Designing a minibinder for a Lin0512 family protein

The target is a bacterial Lin0512 family protein, with this sequence: MKRFVIEMGMGIDQHGQDPTVAAARAVRNAIAHNALPGIWEVARLNHPDEMIVEVQVAVPYADQVRQDEVLAVLPFGQKSLTLETGGMVVQGRAIESLDDRNDEMLIAVAAVTVWVK

The starting binder is: RKKILSKYKDELSKEELIKLAFAIYFFMEKFGEGKAEGYTKEELKKEAKKFAEMFKLDPKLGDAIYEYLKNNSYSDLGDLFDELDAILEEMEQ

The two are predicted to dock like this:
Amino acid sequence: MKRFVIEMGMGIDQHGQDPTVAAARAVRNAIAHNALPGIWEVARLNHPDEMIVEVQVAVPYADQVRQDEVLAVLPFGQKSLTLETGGMVVQGRAIESLDDRNDEMLIAVAAVTVWVK
Amino acid sequence: RKKILSKYKDELSKEELIKLAFAIYFFMEKFGEGKAEGYTKEELKKEAKKFAEMFKLDPKLGDAIYEYLKNNSYSDLGDLFDELDAILEEMEQ
């Protein structure tokens, strides 16, 4: 297996203070904002499920993350998730009508490594 | 132009909408940015159906995938995923 790319992303949960939401957004951001140039032509992929997709996320309150929901963001590849405490907690403004539990904004960062044969 | 995922939000599940967005993403990686040159319309429609099937979607959703290529550039993919995020957030309400 050869490393094809490492793609990086960031995700925020501004309201609701849910580390799973922040993590999921970071993972989707990593793929959606970056290309996979040559995945078809150079890696000679026949199906997206041939990729091995290693997901690393650093997020506040990492022990509260629902891991299956984070991985469900990527509907392809042979996926794995590694979580660690990290990211940032930033002071925002609590808005009760938006279901804020407190004034925290949670920022997650993700690295998504794609491996091909 | 018109947001492609919003056309299907009332008939597709969250899971199916995520799959459709990524089927479009990978289709645009293969055929976007002039890479469709040399393919007939019928060949591209056939490929779009294959991409729907790769993501375990109804092959008829290949029409949406092909429509995206016809009406959008590769640089529009950021907007596609912004649209997906907005729909998913709305569905969580």

All structures and binding outcomes here are computer predictions, not measurements.

In the first round, what happens to predicted binding with the binder changes E29M and F51E? It gets much weaker, and the starting design stays the baseline. E29, in helix 2, hydrogen-bonds to the backbone of target L36, while F51, in helix 3, rests against target W40. The variant has no reliable bound structure to inspect, but replacing a ring with a charge beside tryptophan is plausibly costly.

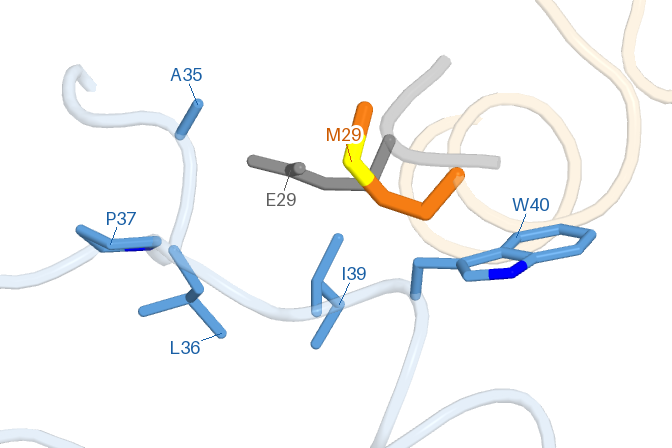
E29M near target L36 and W40, with the old side chain gray, the new one orange and target residues blue. Dashes in these pictures mark polar contacts in a single prediction; the discussion ignores those that don't recur across predictions.

Is F22L with E29Y expected to enhance affinity, reduce it or leave it alone? It sharply reduces predicted affinity, again leaving no dependable complex. F22, in helix 2, touches target I31, L74, P75 and F76. Leucine may be too small for this hydrophobic patch, though E29Y could share the blame.

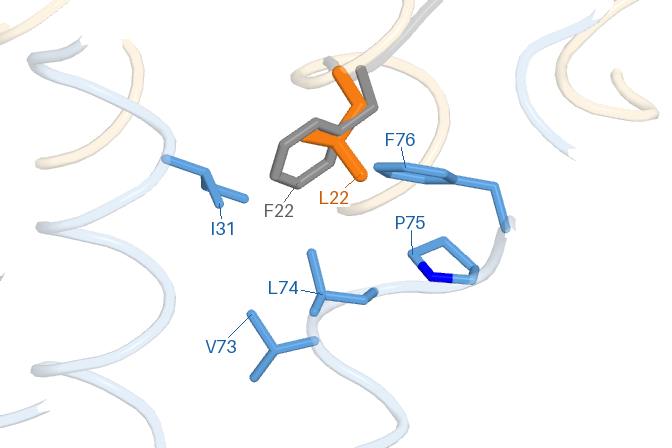
F22L beside target I31, L74, P75 and F76.

Would the binder bind better or worse after F81Q and L84F, both in helix 5? Worse, by prediction. F81 lies against R28 and A32 on a target helix, whereas Q81 keeps only A32. Binder F84 and L88 now reach R28, but helix 2 loses contacts with target I31, L74 and P75. Glutamine may be a poor substitute for a ring lying along arginine.

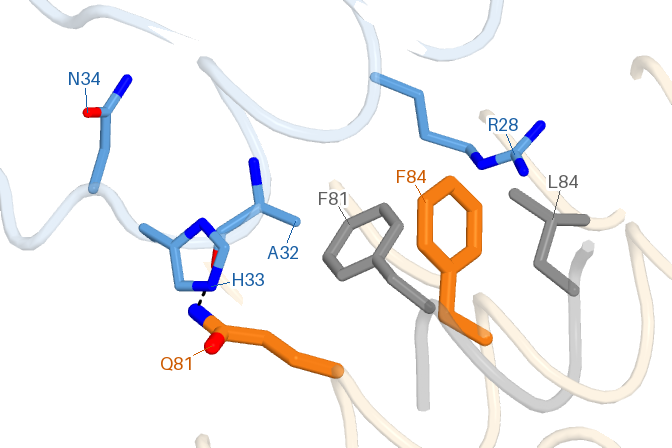
F81Q and L84F near target R28 and A32.

Is there any binding penalty from F22Y and Y25K in helix 2? None is predicted, and no bonus either, so the baseline stands. Y22 keeps its predecessor's contacts except target L74. Y25 nestles against target I31 and L36 and hydrogen-bonds to the backbone of I31 and N34. K25 gives up the packing but adds a bond to the target's A32 backbone, perhaps in compensation.

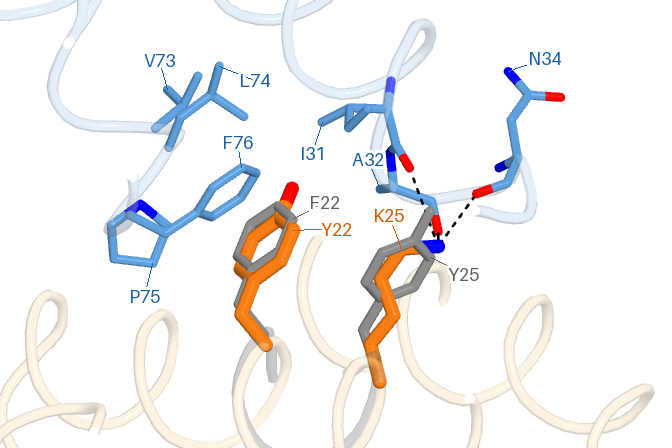
F22Y and Y25K with target I31, A32, N34, P75 and F76.

Would E29W be worth keeping for binding purposes? Not especially, as predicted binding barely changes. Tryptophan trades the hydrogen bond to target L36 for packing along A35, L36 and P37 of that loop. The bond therefore seems replaceable.

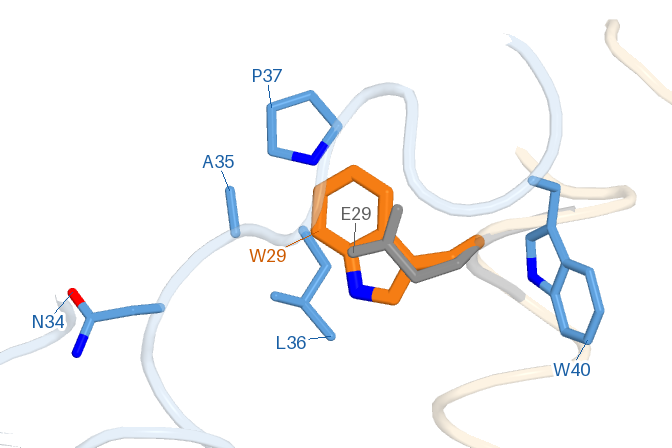
E29W beside target A35, L36 and P37.

How does the variant with Y25W and Y74M bind compared with the baseline? About equally in the model, so it is set aside. W25 still touches target I31 and L36 and bonds to the N34 backbone, though no longer to I31. Y74, in helix 5, only grazes target A35 and L36, and M74 makes no lasting contact, so probably little is at stake there.

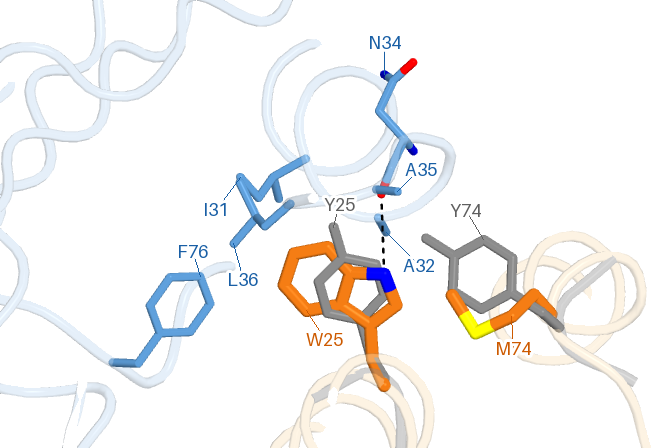
Y25W and Y74M with target I31, N34, A35 and L36.

What happens to predicted binding if we go with I18L and Y25F? It improves, and this becomes the baseline. In helix 2, L18 keeps isoleucine's contact with target P75 and adds V73. F25 lacks the hydroxyl and its hydrogen bonds, but lies against target A35 as well as I31 and L36. Broader nonpolar packing may explain the gain, which could come from either change.

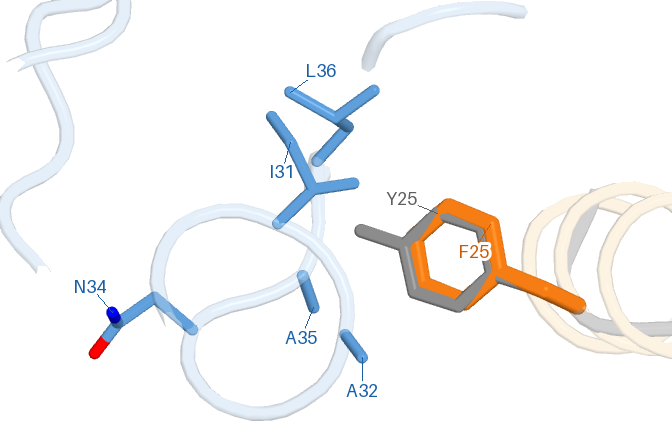
Y25F near target I31, A35 and L36.

How should the effect of F51Y and F81Y on affinity be categorised? As a predicted reduction. Y51 still meets target W40, but Y81 loses R28 and binder F25 slips off target I31. New contacts, including a salt bridge from binder E92 to target R25, do not make up the difference. An added hydroxyl may fit poorly at one or both sites.

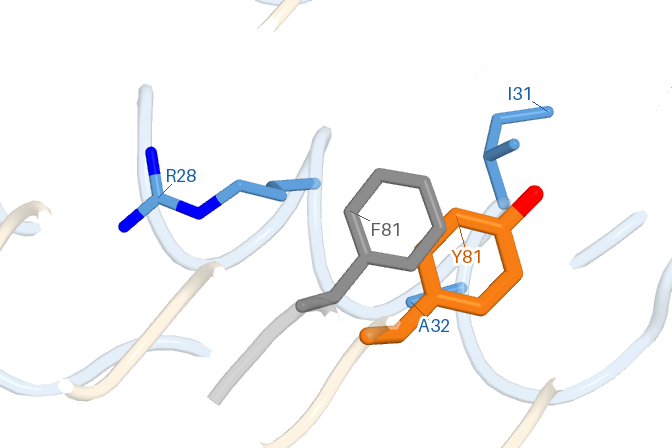
F81Y with target R28, I31 and A32.

With F22I and F25W in place, is the binder expected to hold the target more tightly or less? Less tightly, the model suggests. I22 keeps target P75 and F76 but loses L74, while W25 exchanges target A35 for F76. Binder M54 also loses its backbone hydrogen bond to target H47. Since tryptophan was tolerated at 25 earlier, the smaller, branched I22 is the likelier cause.

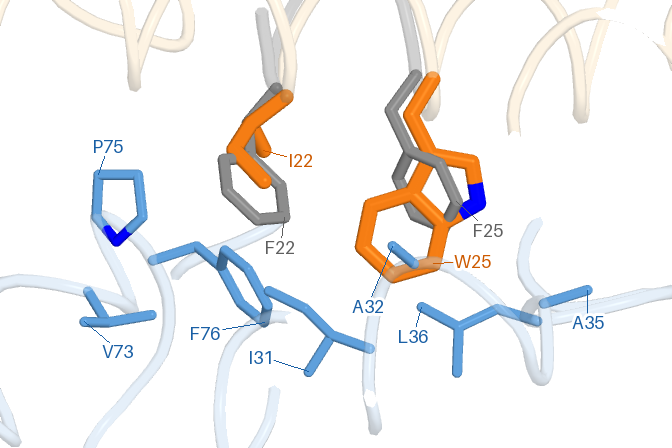
F22I and F25W with target I31, L36, P75 and F76.

Does F22W carry a binding penalty? No, it brings a predicted bonus and joins the baseline. Phenylalanine in this background touches target L74, P75 and F76. Tryptophan holds these, extends to I31 and A32, and hydrogen-bonds to the V73 backbone. This lone change suggests that the site suits a broad ring carrying an NH donor.

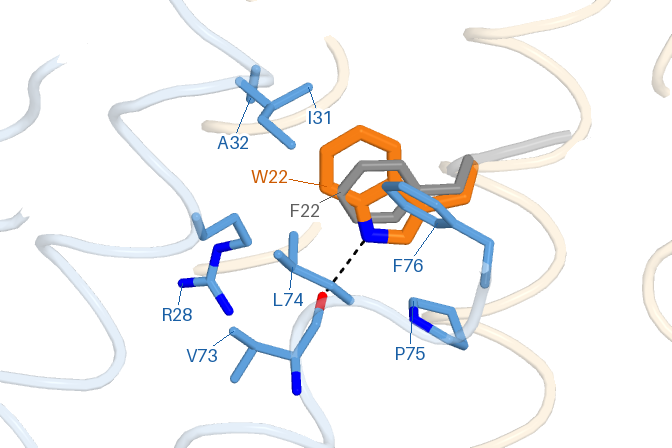
F22W among target I31, A32, V73, L74, P75 and F76.

Are K19D and F81H worth adopting? No, predicted binding declines. K19, in helix 2, leans on target P75, which the shorter aspartate hardly reaches. H81 keeps target A32 but loses R28. Binder W22 also loses its hydrogen bond and its contact with target L74, and binder F25 leaves target I31. Both changes remove nonpolar surface, which may loosen the neighbouring packing.

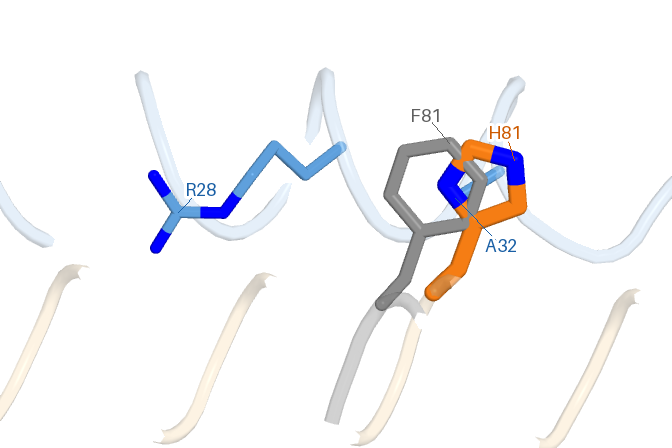
F81H beside target R28 and A32.

How does binding with F51W and D85F compare with the baseline? It is predicted to be far weaker. W51 stays on target W40. In helix 5, F85 gives up aspartate's salt bridge with target R28 and settles against R28, I31 and A32. Meanwhile binder W22 loses target A32 and L74, and binder F25 loses target I31. The new ring may crowd its neighbours, although W51 could also contribute.

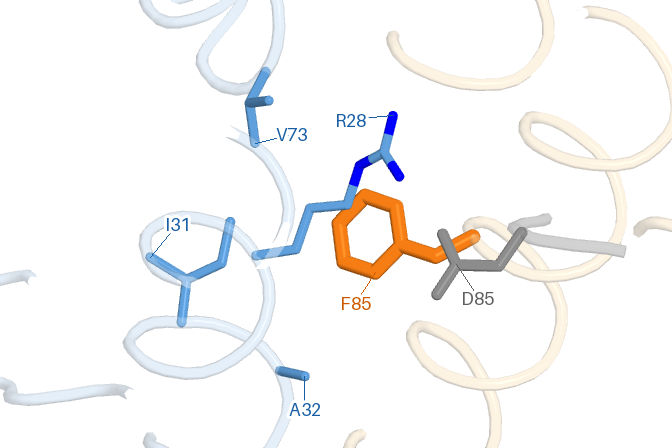
D85F with target R28, I31 and A32.

What happens to binding with I65V? Nothing much is predicted, and the baseline stays. Neither side chain at this helix 4 position makes lasting contact with the target. Binder M54 and F55 pick up target W40 and P75 respectively, to no evident benefit.

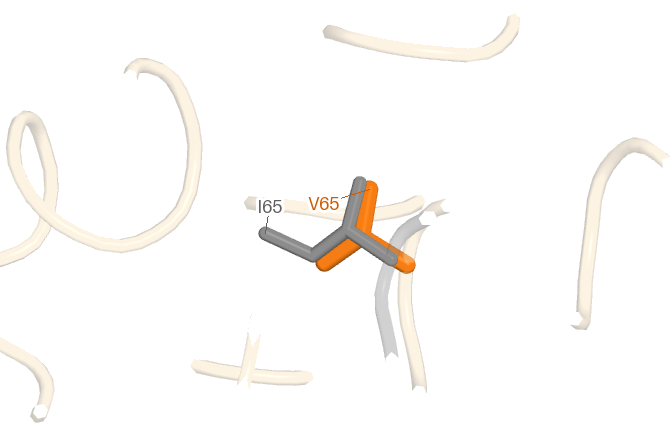
I65V, with no target residue close enough to draw.

Is the combination of M54E and F81L affinity-enhancing, affinity-reducing or neutral? Strongly affinity-reducing in the prediction, with no trustworthy bound arrangement. M54, in helix 3, rests on target H47 and bonds to it through its own backbone, while F81 covers target R28 and A32. Swapping one for a charge and the other for a smaller side chain may weaken both areas together.

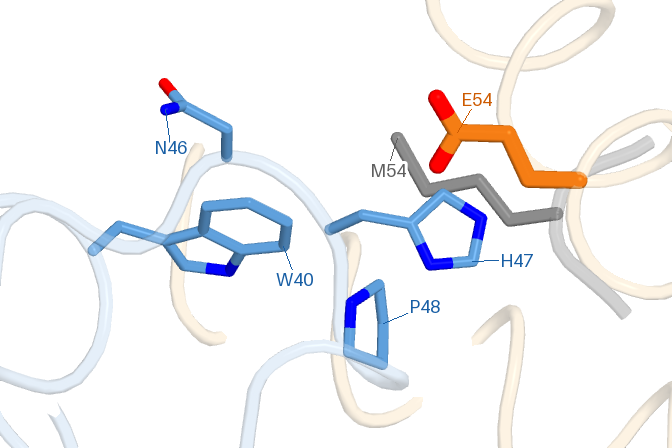
M54E near target W40, H47 and P48.

Would the binder do better or worse after F25K? Worse, according to the model. Lysine hydrogen-bonds to the backbone of target A32 and N34 but abandons the packing on I31, A35 and L36, which appears to be worth more. The earlier neutral result with lysine was against tyrosine, in a different background and alongside F22Y.

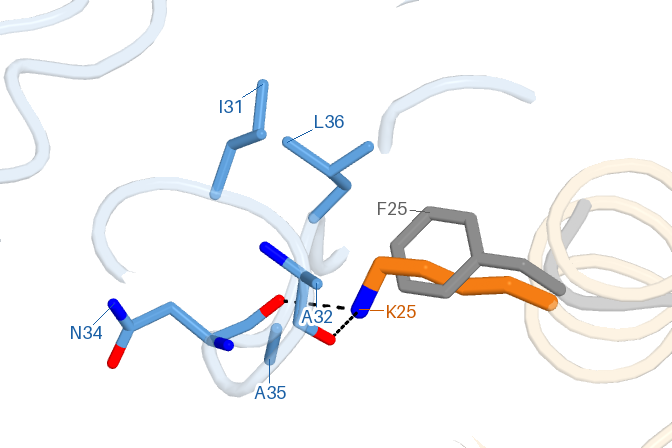
F25K with target I31, A32, N34, A35 and L36.

Do L69F and D82S cost any binding? No, predicted binding improves, and both enter the baseline. Position 69 in helix 4 and position 82 in helix 5 make no lasting target contact before or after. The contacts do not explain this result, though an effect on the binder's fold or charge is possible.

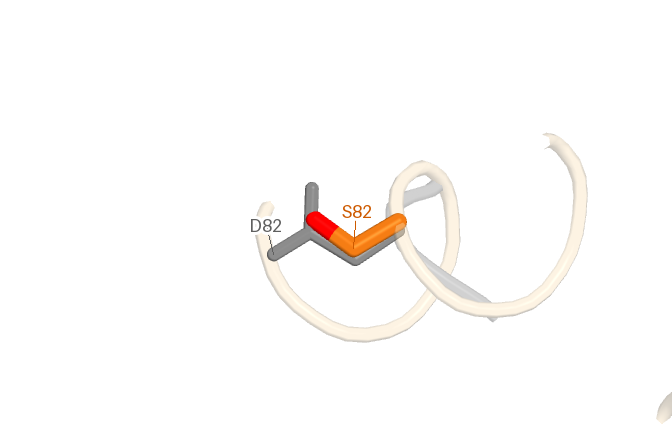
D82S, with no target residue within drawing range.

Would E29I and F55W be worth keeping? No, predicted binding falls steeply. I29 leaves target L36, losing the hydrogen bond, and moves to W40 and A43. In helix 3, W55 keeps phenylalanine's contacts with target P48 and F76 and adds P75. Extra bulk at 55 or branching at 29 might disturb the fit, but their effects cannot be separated.

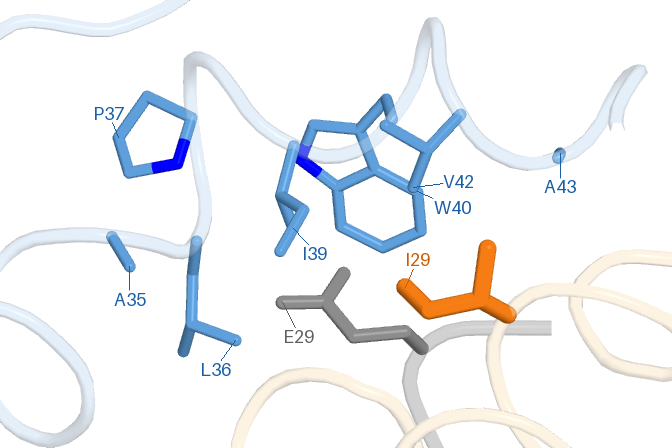
E29I with target L36, W40 and A43.

How does the variant with F55L and L84F bind compared with the baseline? More tightly, by prediction, and both changes are kept. L55 touches target P75 instead of P48 and F76, while F84, like the leucine before it, only brushes target R28. These contacts offer no clear reason for the gain. L84F also appeared in an earlier loss, which casts suspicion on its partner there, F81Q.

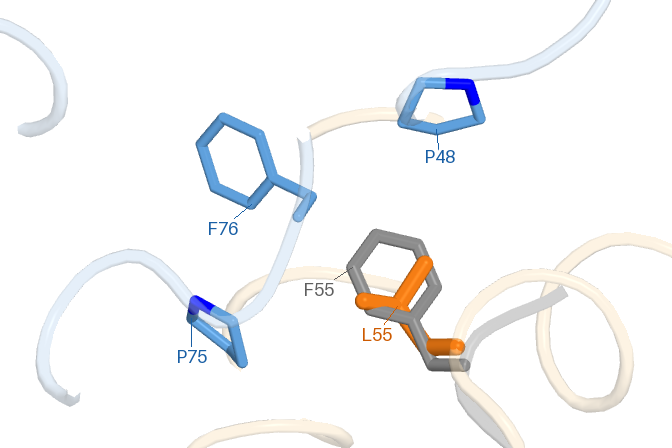
F55L near target P48, P75 and F76.

The best design carries I18L, F22W, Y25F, F55L, L69F, D82S and L84F, and is predicted to bind far better than the start, with a confidently modelled interface. Its sequence is: RKKILSKYKDELSKEELLKLAWAIFFFMEKFGEGKAEGYTKEELKKEAKKFAEMLKLDPKLGDAIYEYFKNNSYSDLGDLFSEFDAILEEMEQ

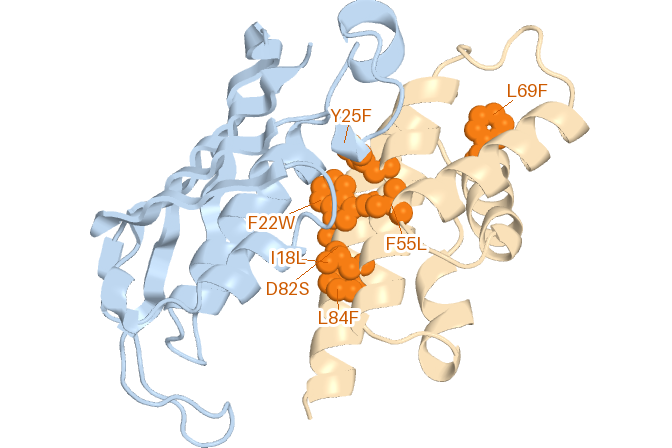
The final complex, with the target pale blue, the binder pale orange and side chains that differ from the start as orange spheres.

For this target, the predictions favor a largely aromatic face on binder helix 2. Position 22 does best with tryptophan, spanning target I31, A32 and L74 to F76 and bonding to the V73 backbone. Position 25 favors phenylalanine against target I31, A35 and L36. Binder F26, never varied, covers target L36, W40, P48, M51 and F76, while binder L18 and K19 meet target V73 and P75.

Around this core, the favored design keeps binder F51 on target W40, M54 on target H47 and P48, and the modestly sized L55 on target P75. Binder F81 lies on target R28 and A32, and salt bridges join binder D85 to target R28 and binder K35 to target E41. Position 29 accepts glutamate or tryptophan beside target L36.

The predictions argue against lysine in place of F25 and, less firmly because the changes came in pairs, against aliphatic residues at 22, replacing F51 or F81, acids at 19 or 54, and bulkier rings at 55 or 85. Positions away from the target also merit testing, since predicted binding can improve without any new contact.